A nanobody against an ArsR/SmtB family transcription factor

A cysteine near the end of a helix, small and sulfur-tipped, is our landmark on today's target, an ArsR/SmtB family transcription factor from Polynucleobacter.

Here is the target: MPKSAVLEVENTITDELVEEIAAVLKALSTPLRLRMVCELCTQPRTVSELIQIVGVRQTLVSQQLATLRELGIIDKRRDGTKMIYRIADENAIKIVSSLCEIYKN

And here is the starting nanobody: QVQLVESGGGLVQPGGSLRLSCAASGFTFTIPAMGWYRQAPGKQRELVARFILGVFTDYADSVKGRFTISGDNAKNTVYLQMNSLKPEDTAVYYCNAYVFPRSWSGDDWNYWGQGTQVTVSS

This is the structural model for those sequences.
């Protein structure tokens, strides 16, 4: 068994932090949600714009937007008759940027 | 107090080069994308190039291979190297920053510079 001196390192990582990080990673874990988050990192977008970008049915896009909003990754605002979506979690931007840098070829 | 300051525009002969710079200041938040748009008289403003998430570049087809965008994330600055300039590149070039929004105040997601004139004439 490893020495107990490692306990102080383990105590610096709280259950709350682990759960927070895991929730963000889960939110980004499907190709569709990740693509949508990347597109929202570059500008706010309407549902119609997202549908055209990702090329899937409106109901699926709406479901993913609801999931991302429930998790606090994005939020929305009505602008006349349209709903505009944007990134609401700056850490999501940092995570996506880091992943892009790691996997860029 | 948030500002985008462009420089480097001017008059140049066809085939010539110019380098545009844009420095962002007064931002206390993340800037995921910075780039350049242009507007010729009587035309709509169009994308020229964007530097995205600190690593990606995106170009209009009309400038690919001639223009290069680059950035210095530590200085919140982007550069546009414009080579092999053509008369059709004549326009006012605007720096743009898309920022992490601090509020839903409508228009505070996109910041624009004042613009710098680029004129390519024989």
């Amino acid at each position: 068994m490893p020495k107990s001196a490692v306990l102080e390192v383990e105590n610096t990582i709280t259950d709350e932090l682990v759960e927070e990080i895991a929730a963000v990673l889960k939110a980004l874990s499907t190709p569709l949600r990740l693509r949508m988050v990347c597109e929202l990192c570059t500008q706010p977008r309407t549902v119609s714009e997202l549908i055209q970008i990702v090329g899937v049915r409106q109901t699926l896009v709406s479901q993913q937007l609801a999931t991302l909003r429930e998790l606090g990754i994005i939020d929305k605002r009505r602008d006349g008759t349209k709903m505009i979506y944007r990134i609401a979690d700056e850490n999501a931007i940092k995570i996506v940027s880091s992943l892009c840098e790691i996997y860029k070829n | 107090q948030v500002q985008l300051v462009e420089s480097g525009g001017g008059l140049v002969q066809p085939g010539g080069s110019l380098r545009l710079s844009c420095a962002a200041s007064g931002f206390t938040f993340t800037i995921p994308a910075m780039g350049w748009y242009r507007q010729a008289p009587g035309k709509q403003r169009e994308l020229v190039a964007r530097f995205i998430l600190g690593v990606f570049t995106d170009y209009a087809d009309s400038v690919k291979g001639r223009f290069t965008i680059s950035g210095d994330n530590a200085k919140n600055t982007v550069y546009l190297q414009m080579n092999s300039l053509k008369p059709e590149d004549t326009a006012v070039y605007y720096c743009n920053a898309y920022v992490f929004p601090r509020s839903w105040s409508g228009d505070d997601w996109n910041y624009w510079g004042q613009g710098t004139q680029v004129t390519v004439s024989s």

All structures and binding changes are computed, not measured. Every swap is in the binder, and numbering runs sequentially along each chain, not by antibody convention.

We begin with F100Y+W104D in CDR3, from a design with no reliable placement on the target. Predicted binding comes out weaker than for the start. The variant cannot be placed either, so contacts offer no explanation.

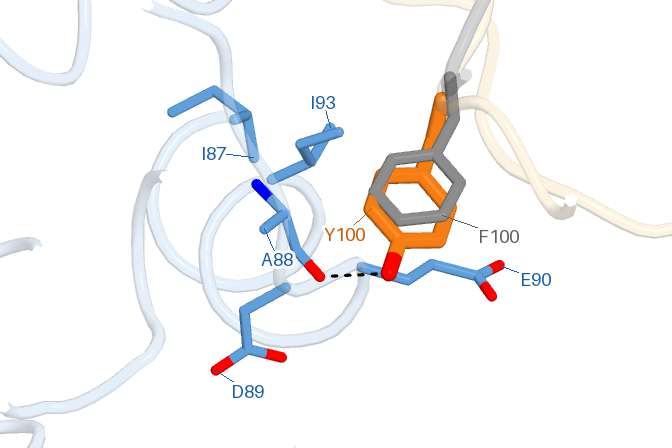
F100Y, old side chain gray and new orange, with target I87, A88, D89, E90 and I93 in blue. Each close-up shows one of several predicted models, with close polar atoms joined by dashes; the text follows the consensus of the predictions, so the two can differ.

Round two tries F29Q+G106D, in CDR1 and CDR3, again without known contacts. The pair appears to favor predicted binding and becomes the running best. A pose emerges, with Q29 grazing target E90 and D106 making a backbone hydrogen bond to target R86. Either swap could be responsible.

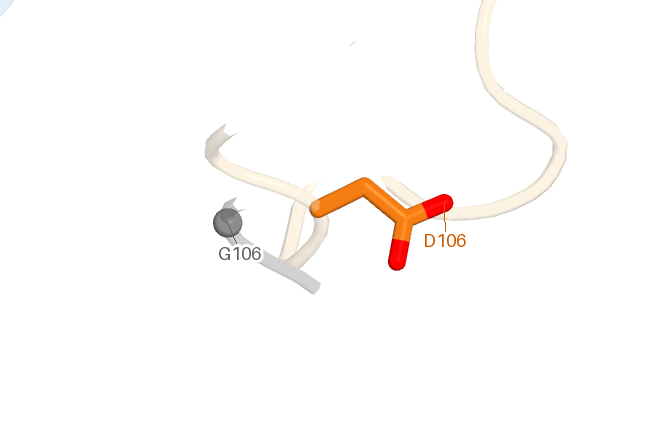
G106D, with the earlier binder overlaid on the variant's pose and no target residue close enough to draw.

Next is P32D+F56M. P32 in CDR1 rests against target C41 and I93, and F56 in CDR2 against target C100. With these swaps, expected binding falls sharply. The pose becomes uncertain, perhaps because aspartate puts a charge against nonpolar surface.

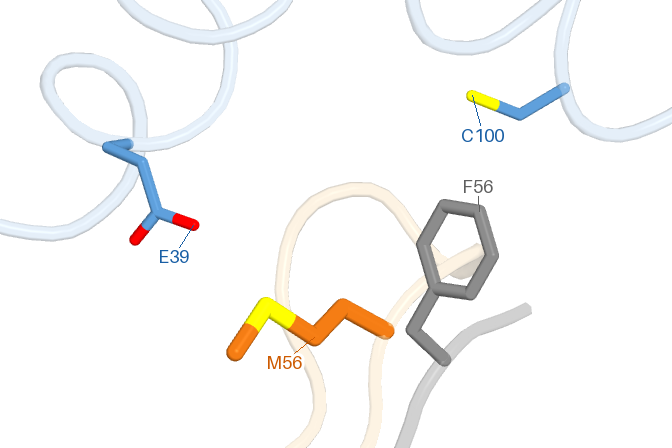
F56M, overlaid on the earlier pose, with target E39 and C100.

Now L53F+Y98R. L53 contacts target C38, C41 and V96, while Y98 covers target C41 through P44. The modelled complex forms far less readily. No dependable pose remains; extra bulk and a new charge may both disturb the packing around C41.

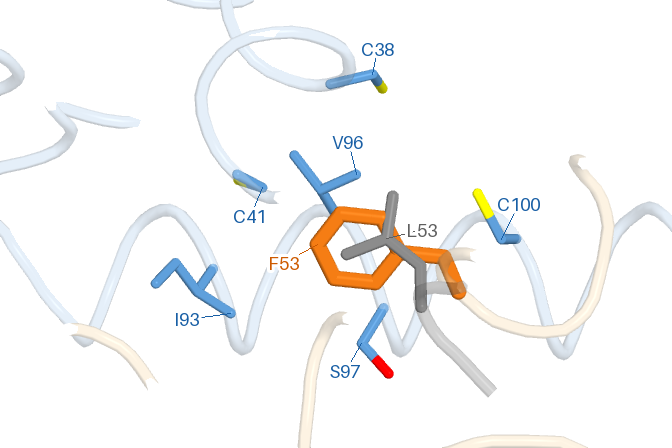
L53F with target C38, C41, I93, V96, S97 and C100.

Y98F+S105V changes that same tyrosine and a serine that brushes target R77. The predicted outcome is a wash, so neither is kept. F98 holds the same contacts, suggesting the hydroxyl is dispensable, and V105 finds no steady partner.

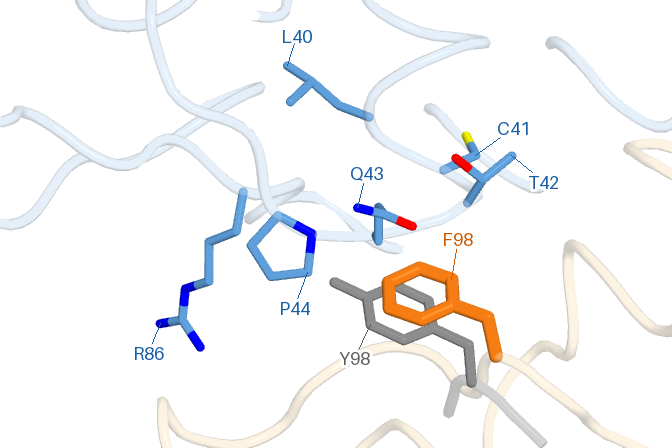
Y98F with target L40 through P44 and R86.

In V55A+P101V, the old valine touches target C100, E101 and K104, and the proline has no steady contact. The computed interface is likely better, and both swaps carry forward. A55 retains C100 and K104. Backbone hydrogen bonds to target R86 shift from binder W104 and D106 to V101 and R102, and W104 bonds to target D75. Replacing proline frees a backbone NH, which may help CDR3 lie along the target's strand.

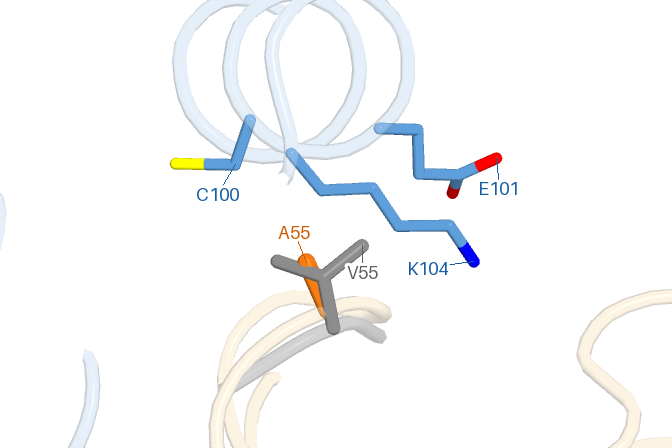
V55A with target C100, E101 and K104.

P32I+W109Y replaces the proline on target C41 and I93 and a tryptophan on target R86. Predicted binding comes out far weaker than for the running best. I32 keeps its partners, but Y109 has none, and binder L53 loses target C38 and V96. Perhaps proline's rigidity helps position the neighboring loop, though the swaps are not separated here.

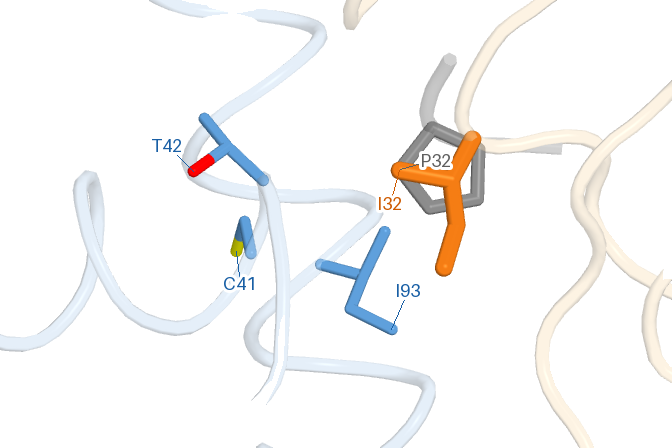
P32I with target C41, T42 and I93.

R102S changes a residue with a backbone hydrogen bond to target R86. Taken on its own, it appears neutral for modelled binding, and arginine stays. Serine makes the same bond, which presumably needs no particular side chain.

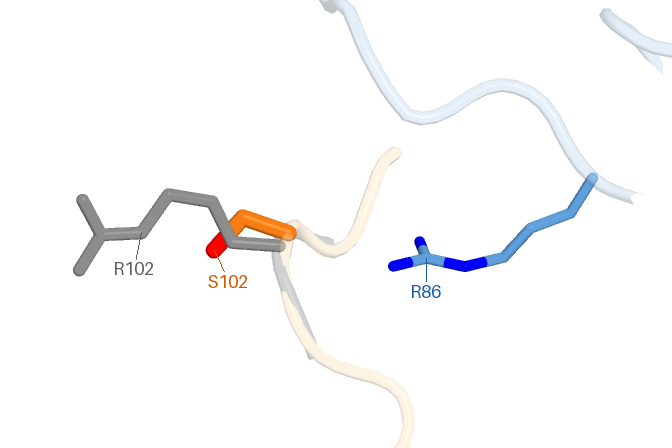
R102S with target R86.

F56L alters the side chain lying on target C100. With it in place, predicted binding rises, giving a new running best. Leucine keeps that contact, while binder A55 reaches target E101 and binder S105 gains a backbone hydrogen bond to target R77. A smaller hydrophobic group may let the binder settle closer.

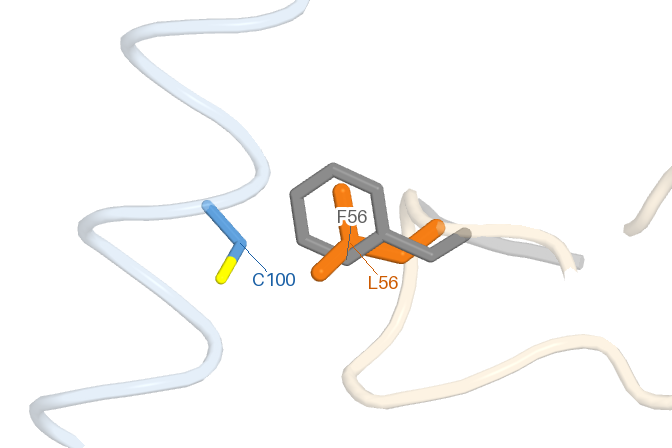
F56L with target C100.

Round ten is I52F+W109Y, where I52 touches target T42 and W109 touches target R86 and I87. The modelled complex forms more readily, and we keep both. F52 stays on T42, Y109 and W104 meet target P44, and L53 adds target S97, although some contacts to T42 and E90 disappear. W109Y also featured in round seven's large loss, so its companion swap or background probably matters.

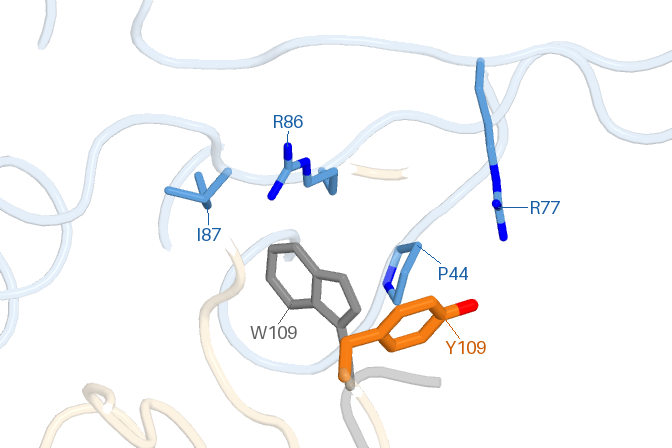
W109Y with target P44, R77, R86 and I87.

Consider F100I+W104F. F100 lies on target A88, D89, E90 and I93; W104 spans target P44, D75 through R77 and I84 through R86, hydrogen bonding to D75. The predicted outcome is a loss. I100 touches only I87 and I93, and binder R102 loses a salt bridge to target E90. F104 packs as before and gains a backbone bond to R77, but lacks the ring NH to offer D75. Either change could be costly.

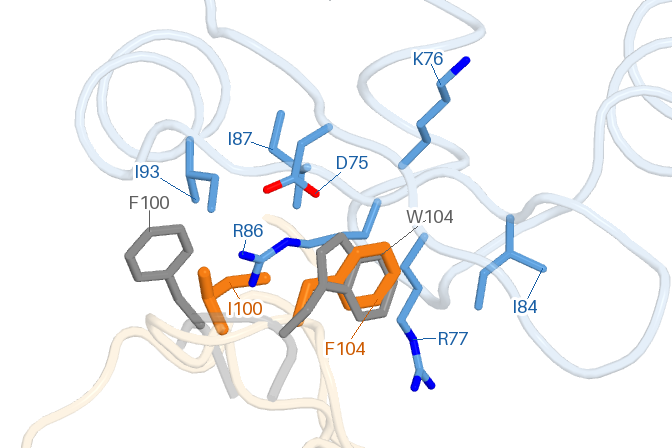
F100I+W104F with target D75, K76, R77, I84, R86, I87 and I93.

L53R+L56F changes the leucine on target C38, C41, V96 and S97, and the one on target C100. The computed interface is likely far worse. R53 holds only S97, with a hydrogen bond, and F56 moves to C38. Arginine probably suits this largely nonpolar patch poorly, and the other swap undoes an earlier gain.

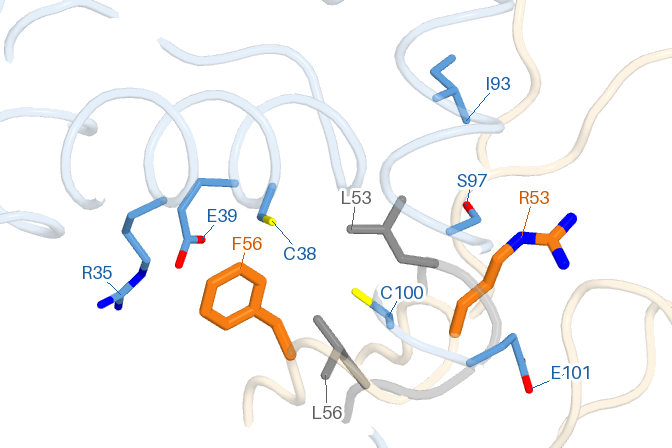
L53R+L56F with target R35, C38, E39, I93, S97, C100 and E101.

V101T puts a hydroxyl on a residue with a backbone bond to target R86. Predicted binding comes out weaker. Threonine keeps that bond and adds another to R86, so the contacts do not explain the loss. Possibly the new bond fails to repay the cost of stripping water from the hydroxyl.

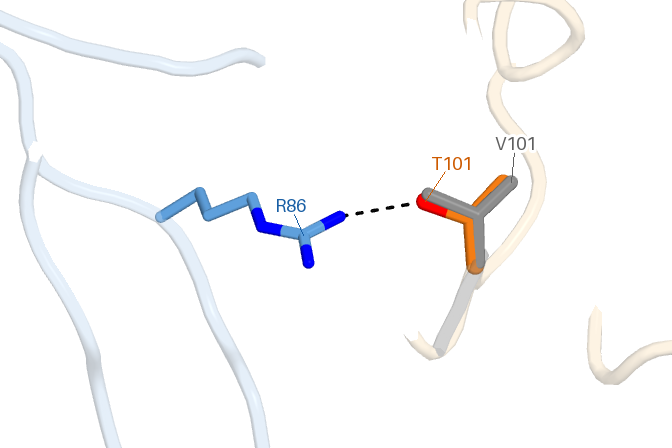
V101T with target R86.

R50H+L53F revisits L53 on its nonpolar patch, together with an arginine that touches target T42, bonds to Q43 and sits near the like-charged R45. The pair appears to disfavor predicted binding strongly. H50 keeps the Q43 bond, but F53 merely skims target S97, suggesting that a ring cannot fit where leucine does.

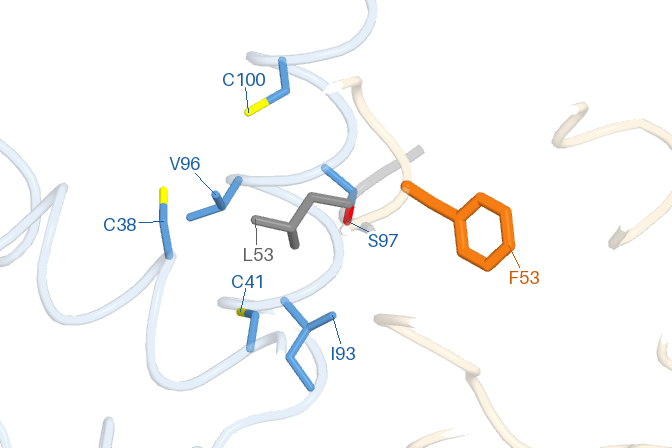
L53F with target C38, C41, I93, V96, S97 and C100.

F52R+Y98K replaces the rings on target T42 and on target C41 through P44. Expected binding falls steeply. R52 gains a salt bridge to target E39, but K98 only grazes T42 and Q43, and binder R50 loses its hold on both. The charge pair apparently cannot make up for the lost packing.

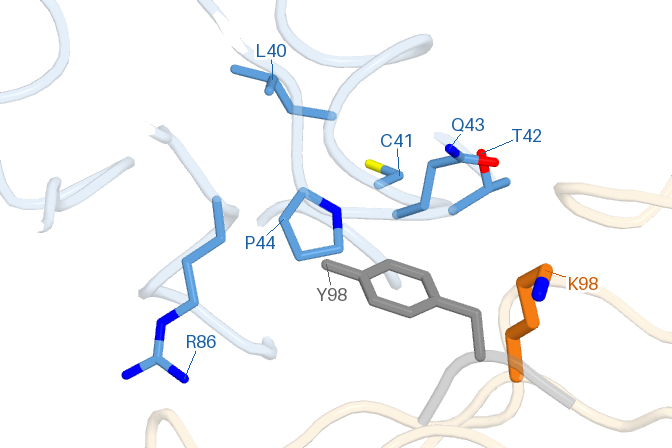
Y98K with target L40 through P44 and R86.

R50K+R102K exchanges two arginines, one at target T42 and Q43, the other at target R86 and E90. The modelled complex forms less readily. K50 hydrogen bonds to Q43 and the T42 backbone; K102 keeps the R86 bond but loses the E90 salt bridge. That bridge may matter now, though it was absent when serine was tolerated here.

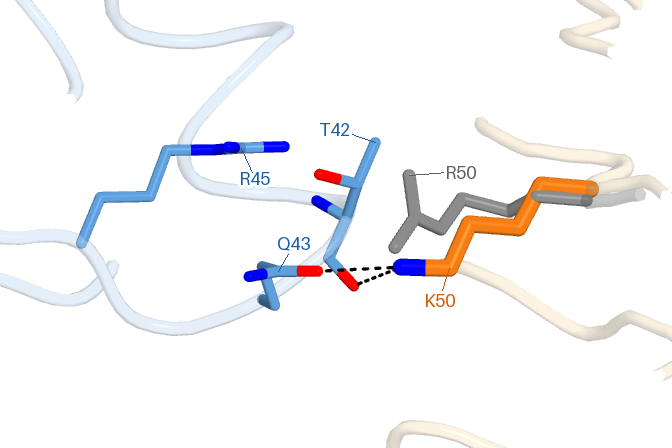
R50K with target T42, Q43 and R45.

Y98L+F100M replaces the aromatics covering target C41 through P44 and the region around target E90. The predicted outcome is a large loss. The binder can no longer be placed reliably, which suggests that greasiness alone cannot substitute for these two flat rings.

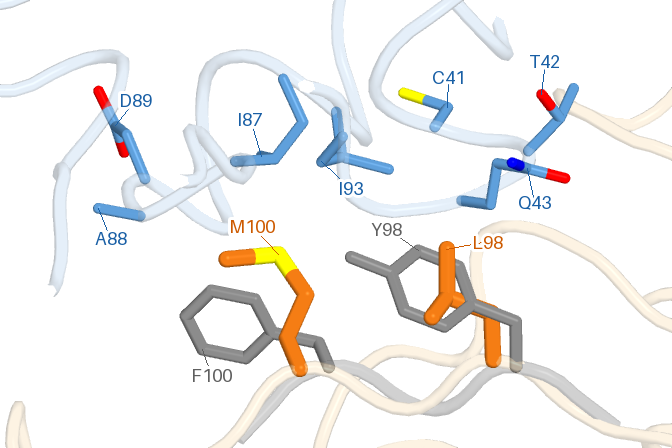
Y98L+F100M with target C41, T42, Q43, I87, A88, D89 and I93.

R50H+Y109F changes the arginine at target T42 and Q43 and the tyrosine on target P44. The computed interface is likely much worse. F109 stays on P44, while H50 touches T42 without bonding to Q43. Both rounds with H50 fare badly, hinting that arginine's reach matters, but neither isolates it.

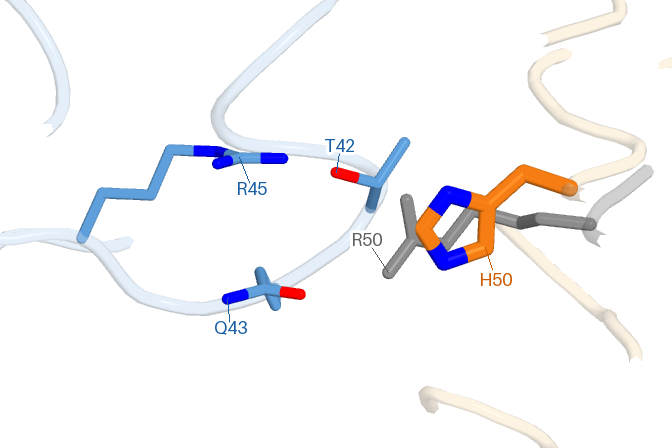
R50H with target T42, Q43 and R45.

The overall best is therefore the round-ten design, F29Q+I52F+V55A+F56L+P101V+G106D+W109Y, with a confidently modelled interface and predicted binding far better than the start's.

Its sequence is: QVQLVESGGGLVQPGGSLRLSCAASGFTQTIPAMGWYRQAPGKQRELVARFFLGALTDYADSVKGRFTISGDNAKNTVYLQMNSLKPEDTAVYYCNAYVFVRSWSDDDYNYWGQGTQVTVSS

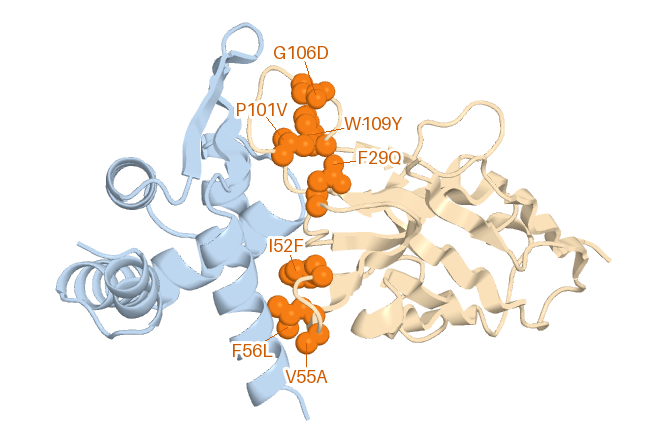
The final complex, target pale blue and binder pale orange, with side chains that differ from the start as orange spheres.

So what does this target want? On its cysteine-bearing helices, the predictions favor compact nonpolar binder residues: P32 and L53 around target C41, and A55 and L56 at target C100. They favor aromatics alongside, with F52, Y109 and tyrosine or phenylalanine at 98 covering target C41 through P44, F100 near target I93, and W104 across the strands. Binder V101 and R102 supply backbone bonds to target R86, and R50 reaches target Q43.

The predictions argue against charge at binder positions 32, 53 and 98, a ring at 53 or 56, threonine at 101, and replacing R50, F100 or W104. Most of that evidence comes from paired swaps, so the firmest single preferences are leucine over phenylalanine at 56 and valine over threonine at 101.